The target was glucose-6-phosphate 1-epimerase from Mesangiospermae.

Target sequence: MTSSTSSEKQPLVELTKGVNGLEKVLLREVRGSSAEVYLYGGQVTSWKNDHGEELLFVSSKATFKPPKAIRGGIPICFPQFANRGSLEPHGFARNRFWSIDKDPPPFPAATSSRTFVDLILKPSEEDLKIWPHSFEFRLRVALSPGGDLMLTSRIRNTNTDGKPFSFTFAYHTYFSVSDIR

Starting nanobody sequence: QVQLVESGGGLVQAGGSLRLSCAASGFTFSIKETAWFRRAPGKEREFVAAIWLKVGLTYYADSVKGRFTISRDHAKNTVSLQMNSLRPEDTAVYYCAASVGDVLKGPDELNFDYWGQGTRVTVSA

All structures and binding outcomes described here came from computation rather than experiment.

The nanobody mutations K54Y and D102E were likely detrimental to binding, relative to the starting design. In the binder's CDR2, Lys54 had formed a salt bridge with target Asp103 and a hydrogen bond to the backbone of target Pro104. Tyrosine merely rested against that proline, while binder Glu102 only grazed the target. The lost charge pair plausibly explained the decline, and the starting sequence remained the working design.

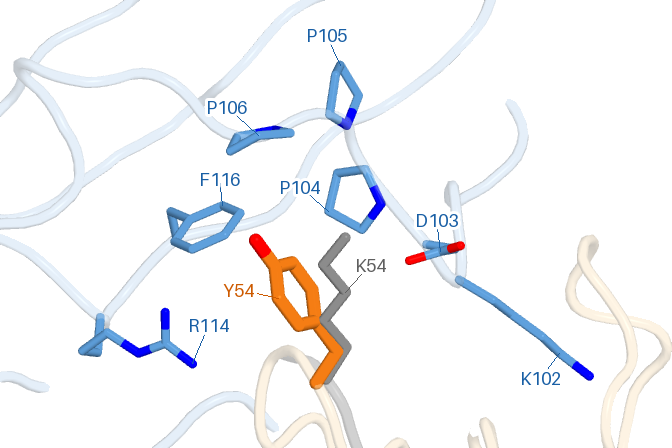
K54Y is shown near target Asp103 and Pro104, with the old side chain gray, the new one orange and target residues blue. Only one of the repeated predictions is pictured each time, with dashes for its possible hydrogen bonds; the text follows the consensus of the predictions, so the two can differ.

In the S99D/K105Y mutant, predicted recognition of the target was far poorer. In CDR3, binder Ser99 had only brushed target Lys102, and binder Lys105 had made no lasting contact. The mutant could not be placed reliably on the target, a result these sparse contacts did not explain.

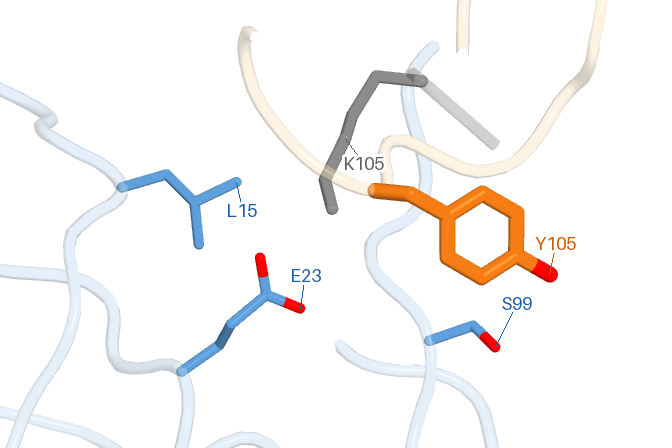
K105Y is shown with target Leu15, Glu23 and Ser99.

The predicted effect of V55T and T58V was to strengthen binding. Binder Thr55 lay against target Pro104, as valine had. Binder Val58 gave up threonine's side-chain hydrogen bond to target Val13, but kept the backbone bonds to target Val13 and Leu15 and added packing against target Glu14. Valine favors extended backbones and may have suited this strand pairing, although neither mutation was tested alone. This mutant became the working design.

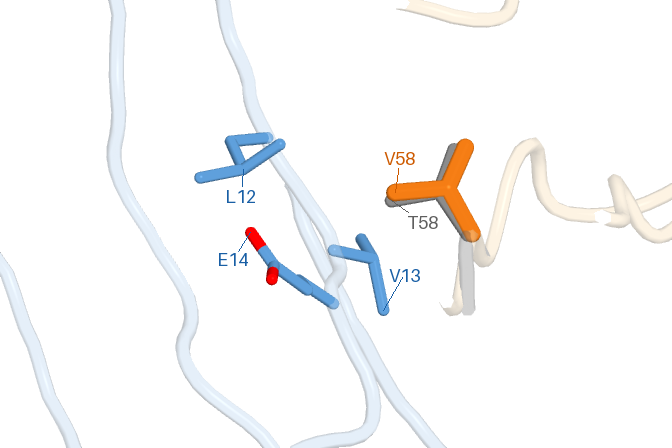
T58V is shown beside target Leu12, Val13 and Glu14.

With E33D and V58I, the binder likely ranked far below the working design. Binder Glu33 had formed a salt bridge with target Lys102, and binder Val58 had paired with the target strand. No dependable complex emerged. The shorter aspartate may have fallen short of the lysine, or isoleucine may have fitted the strand less well.

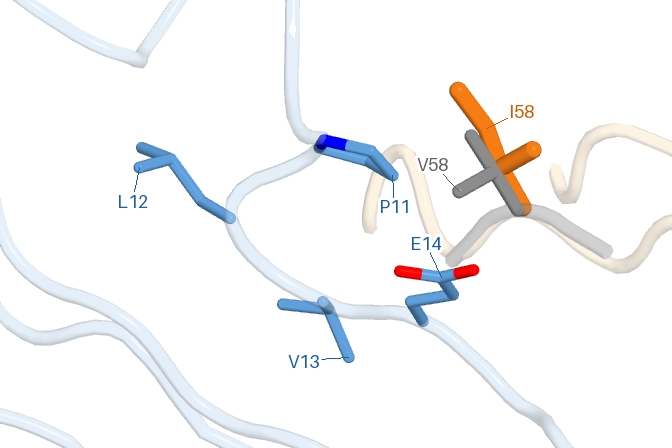
V58I is shown along target Pro11 through Glu14.

For L57F and D102A, the takeaway was that modelled binding deteriorated sharply. Binder Leu57 had nestled against target Val13 and Ile100, whereas binder Asp102 had sat near the like-charged target Asp103. Despite removing that potential repulsion, the mutant had no well-defined binding position, perhaps because the rigid phenyl ring fitted the hydrophobic patch poorly.

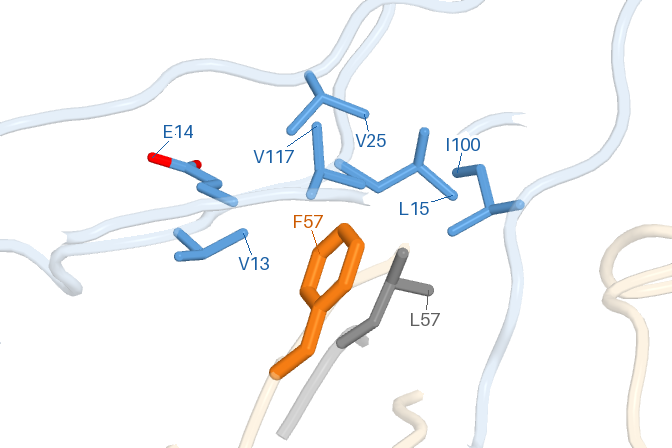
L57F is shown among target Val13, Val25 and Ile100.

For binding to the target, K54N with V58L was predicted to be detrimental. Binder Asn54 offered target Asp103 a hydrogen bond in place of a salt bridge and no longer reached target Pro104. Binder Leu58 preserved the backbone pairing and touched target Leu12 and Glu14, so the missing lysine seemed the likelier cause.

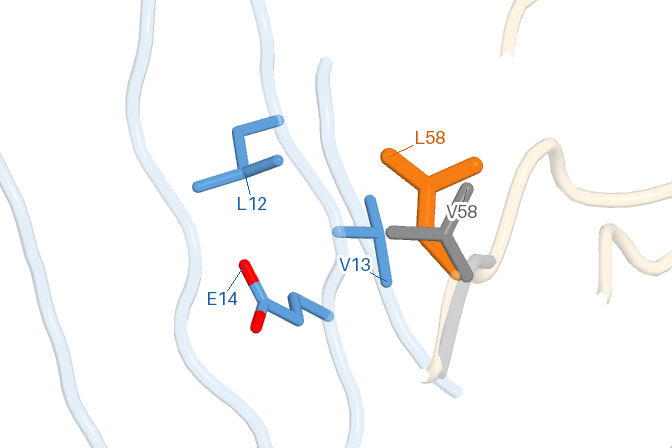
V58L is shown next to target Leu12, Val13 and Glu14.

K32Y and D102Y were likely harmful to binding, relative to the working design. Both tyrosines leaned on target Asp103, but its salt bridge with binder Lys32 disappeared, and binder Lys54 lost hold of target Pro104. Aromatic packing and the removal of a like charge apparently did not repay those losses.

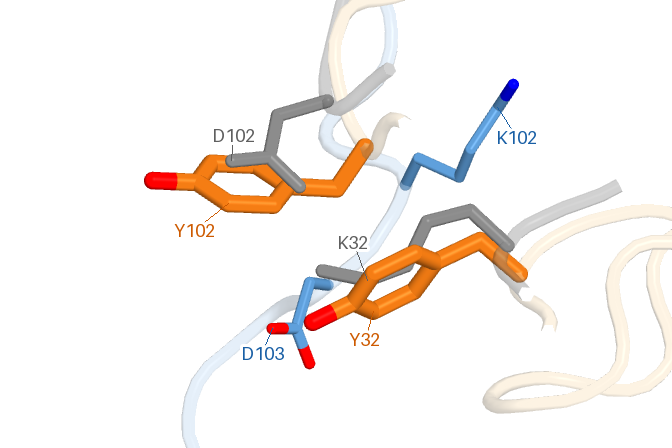
K32Y and D102Y are shown with target Lys102 and Asp103.

In the L57I/V58Y mutant, computed recognition of the target was much poorer. Binder Ile57 still touched target Val13 but exchanged target Ile100 for Val117. Binder Tyr58 kept the strand pairing and added hydrogen bonds to target Gln10 and Pro11. The binder shifted, suggesting that the new contacts came at the expense of the overall fit.

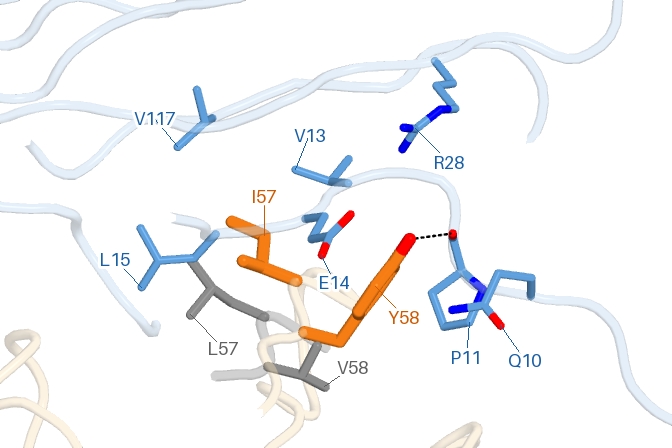
V58Y and L57I are shown with target Gln10, Pro11, Val13 and Val117.

What S99W and V103W did to predicted binding was weaken it greatly. Both original CDR3 residues had lightly touched target Lys102. Binder Trp99 now pressed against it, while binder Trp103 found no stable partner. The lysine lost its packing with binder Lys32 and Glu33 and its hydrogen bond to the backbone of binder Gly101, as though the bulky indole had displaced them.

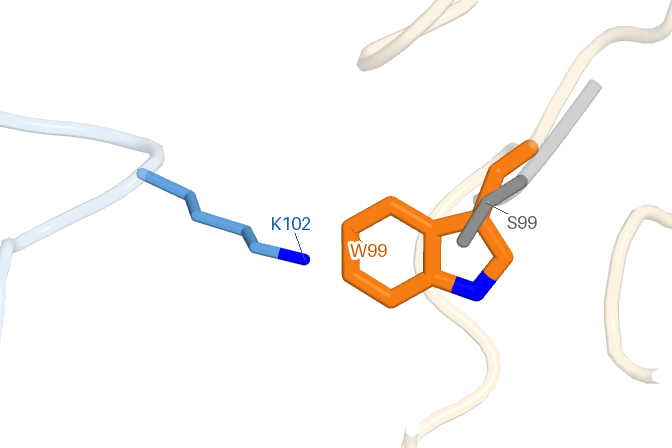
S99W is shown beside target Lys102.

With K54N and L57H, the binder was expected to rank far below the working design. Its placement on the target became uncertain. The mutations removed the charge that had paired with target Asp103 and put a polar ring where leucine had met target Val13 and Ile100, so either could have contributed.

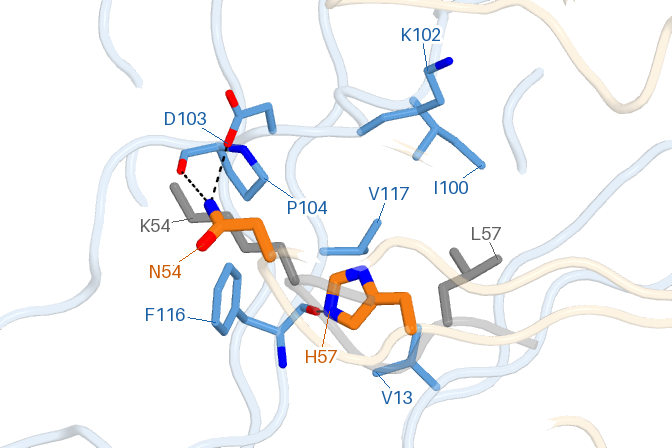
L57H and K54N are shown with target Val13, Ile100, Asp103 and Pro104.

The result for K54R and V58I was that computed binding deteriorated severely. Binder Arg54 retained the salt bridge to target Asp103 but lost both the packing and the hydrogen bond at target Pro104. Binder Ile58 kept its backbone bonds while its packing moved from target Glu14 to Pro11. A new salt bridge joined binder Asp62 to target Lys17. These modest changes did not explain so large a decline.

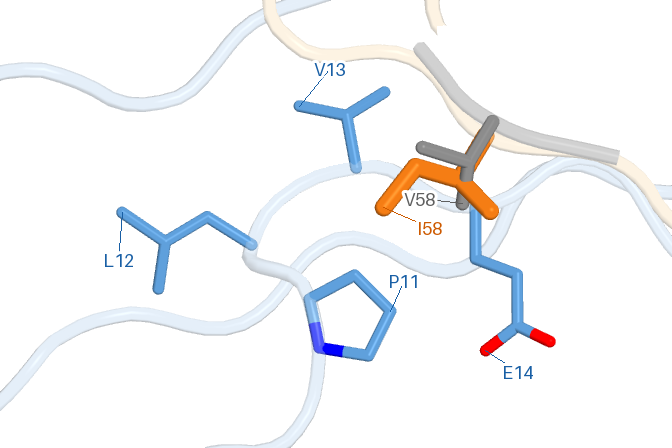
V58I is shown with target Pro11, Val13 and Glu14.

For modelled binding, L57D with Y59G was strongly detrimental. Binder Leu57 had covered target Val13 and Ile100, and binder Tyr59 had covered target Leu15. No reliable bound arrangement was found, consistent with the cost of bringing a charge to a nonpolar patch while deleting a nearby aromatic side chain.

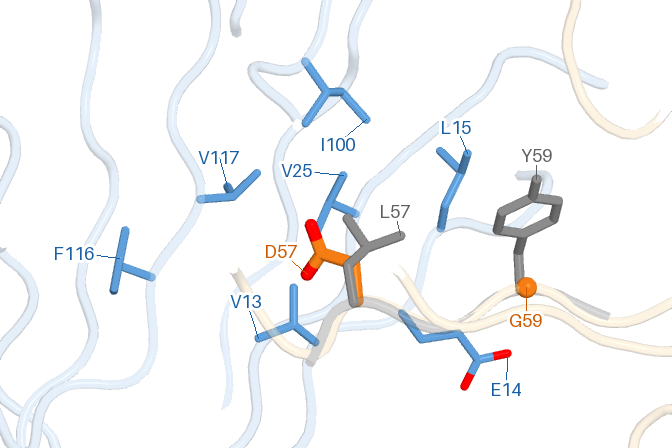
L57D and Y59G are overlaid on the earlier design's pose, near target Val13, Leu15 and Ile100.

W52Y and L110K were likely beneficial for binding, relative to the working design. Binder Tyr52 met target Ile100 and Lys102, as tryptophan had, and binder position 110 made no persistent contact before or after. Binder Lys32, Thr55 and Leu57 gained packing against target Asp103, Phe116 and Val25, respectively. The smaller ring may have let its neighbors settle closer, although its contribution was not isolated. Both mutations entered the working design.

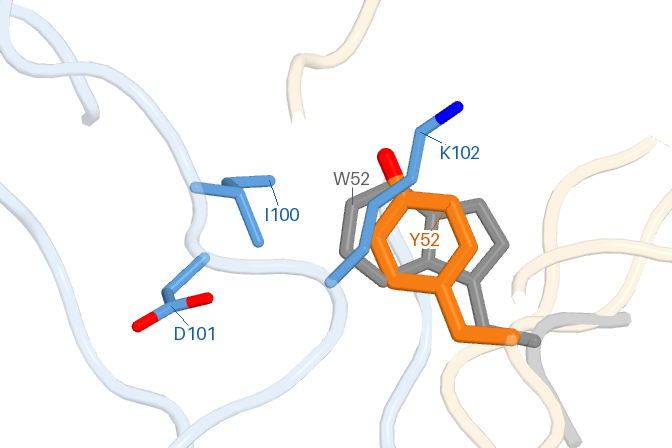
W52Y is shown with target Ile100, Asp101 and Lys102.

In the K54A/L57N mutant, predicted recognition was far poorer. Binder Ala54 could not form the salt bridge to target Asp103. Binder Asn57 still touched target Val13 but left target Val25 and Ile100 for Phe116, hydrogen bonding to its backbone. The binder adopted a different pose, plausibly because a charged anchor and a hydrophobic one had gone together.

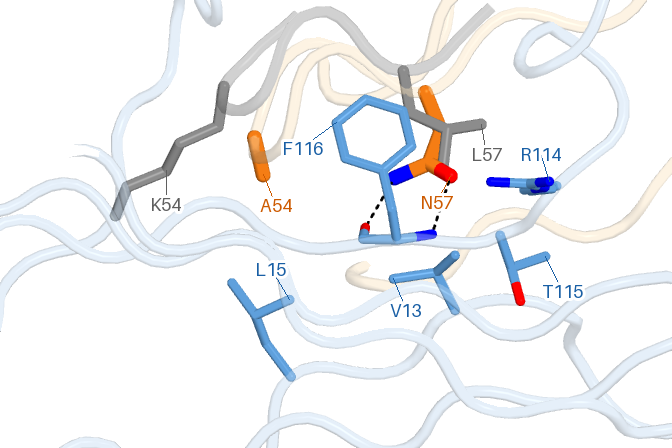
L57N and K54A are shown near target Val13 and Phe116, with the earlier binder overlaid on the mutant's pose.

The effect of K54N and V58L, applied to the updated working design, was to weaken predicted binding greatly. Binder Asn54 again replaced the salt bridge to target Asp103 with a hydrogen bond. This time binder Leu58 made only backbone bonds, and binder Thr55 lost target Phe116. New links from binder Asp62 to target Lys17 and from binder Ser99 to target Lys102 apparently did not compensate.

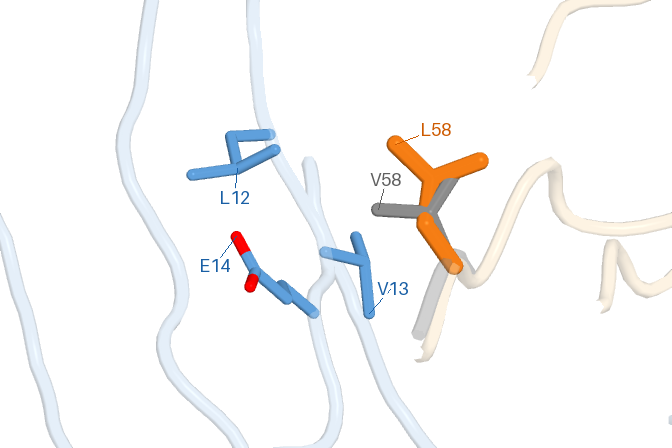
V58L is shown alongside target Leu12, Val13 and Glu14.

With T28I and Y52L, the binder likely ranked above the working design. Binder position 28 had no regular target contact in either form. Binder Leu52 kept its packing against target Lys102 but released target Ile100. In CDR3, binder Asp102 and Leu104 gained backbone-to-backbone hydrogen bonds with target Lys102 and Ile100, respectively. That lysine also gained a hydrogen bond from binder Ser99 and lost one from binder Val103. The smaller leucine may have made room for CDR3, though the gain belonged to the pair, and both mutations were kept.

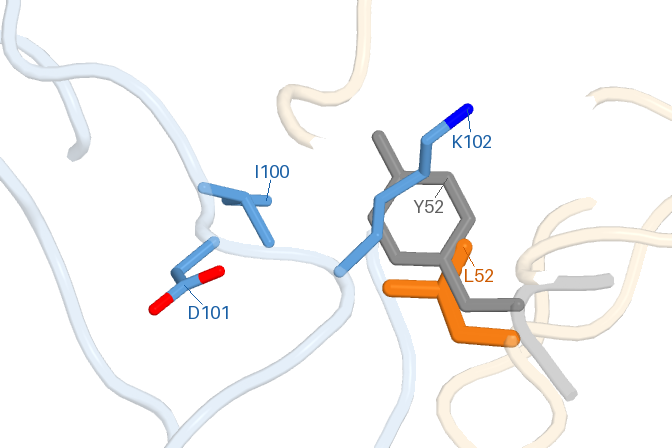
Y52L is shown beside target Ile100, Asp101 and Lys102.

For K32W and E33A, the takeaway was that predicted binding deteriorated steeply. Binder Trp32 preserved packing against target Lys102 and Asp103, but binder Ala33 fell out of contact. Both CDR1 salt bridges vanished and the binder shifted, suggesting that bulk could not substitute for complementary charge.

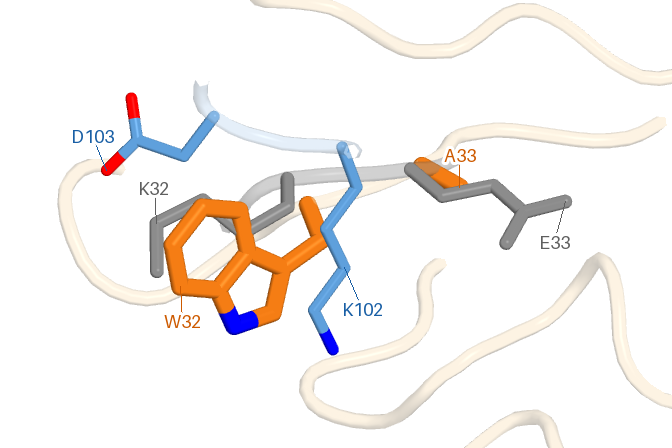
K32W and E33A are shown with target Lys102 and Asp103.

The best design overall carried T28I, W52L (by way of tyrosine), V55T, T58V and L110K. It was predicted to bind far better than the start, and its interface was modelled with confidence.

Final sequence: QVQLVESGGGLVQAGGSLRLSCAASGFIFSIKETAWFRRAPGKEREFVAAILLKTGLVYYADSVKGRFTISRDHAKNTVSLQMNSLRPEDTAVYYCAASVGDVLKGPDEKNFDYWGQGTRVTVSA

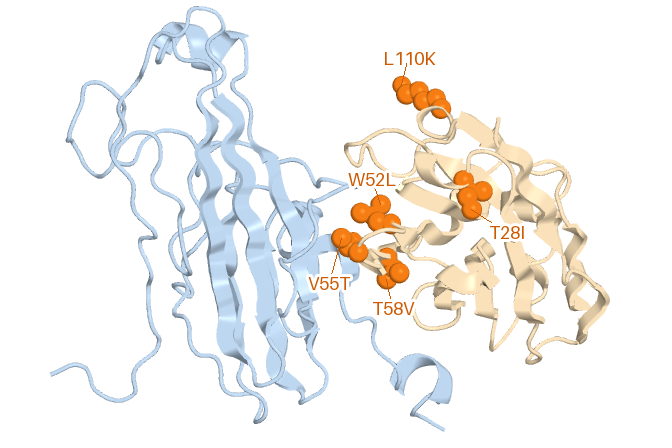
The whole final complex is shown with the target pale blue, the binder pale orange and side chains that differ from the start as orange spheres.

The predictions favored a binder that matched the charges of the target's loop, with binder Glu33 facing target Lys102 and binder Lys32 and Lys54 facing target Asp103. They also favored nonpolar cover for the neighboring surface, with binder Leu57 on target Val13, Val25 and Ile100, and binder Tyr59 and Leu104 on target Leu15. Compact side chains completed the preferred interface: binder Val58 paired with the target strand, binder Thr55 met target Pro104 and Phe116, and binder Leu52 accompanied CDR3 backbone bonding to the target loop.

Because mutations came in pairs, individual preferences remained inferences. With that limit, the predictions argued against replacing the binder's three salt-bridging residues, even with the same charge, against exchanging its Leu57 for polar, aromatic or differently branched residues, and against larger side chains at binder positions 58 and 99.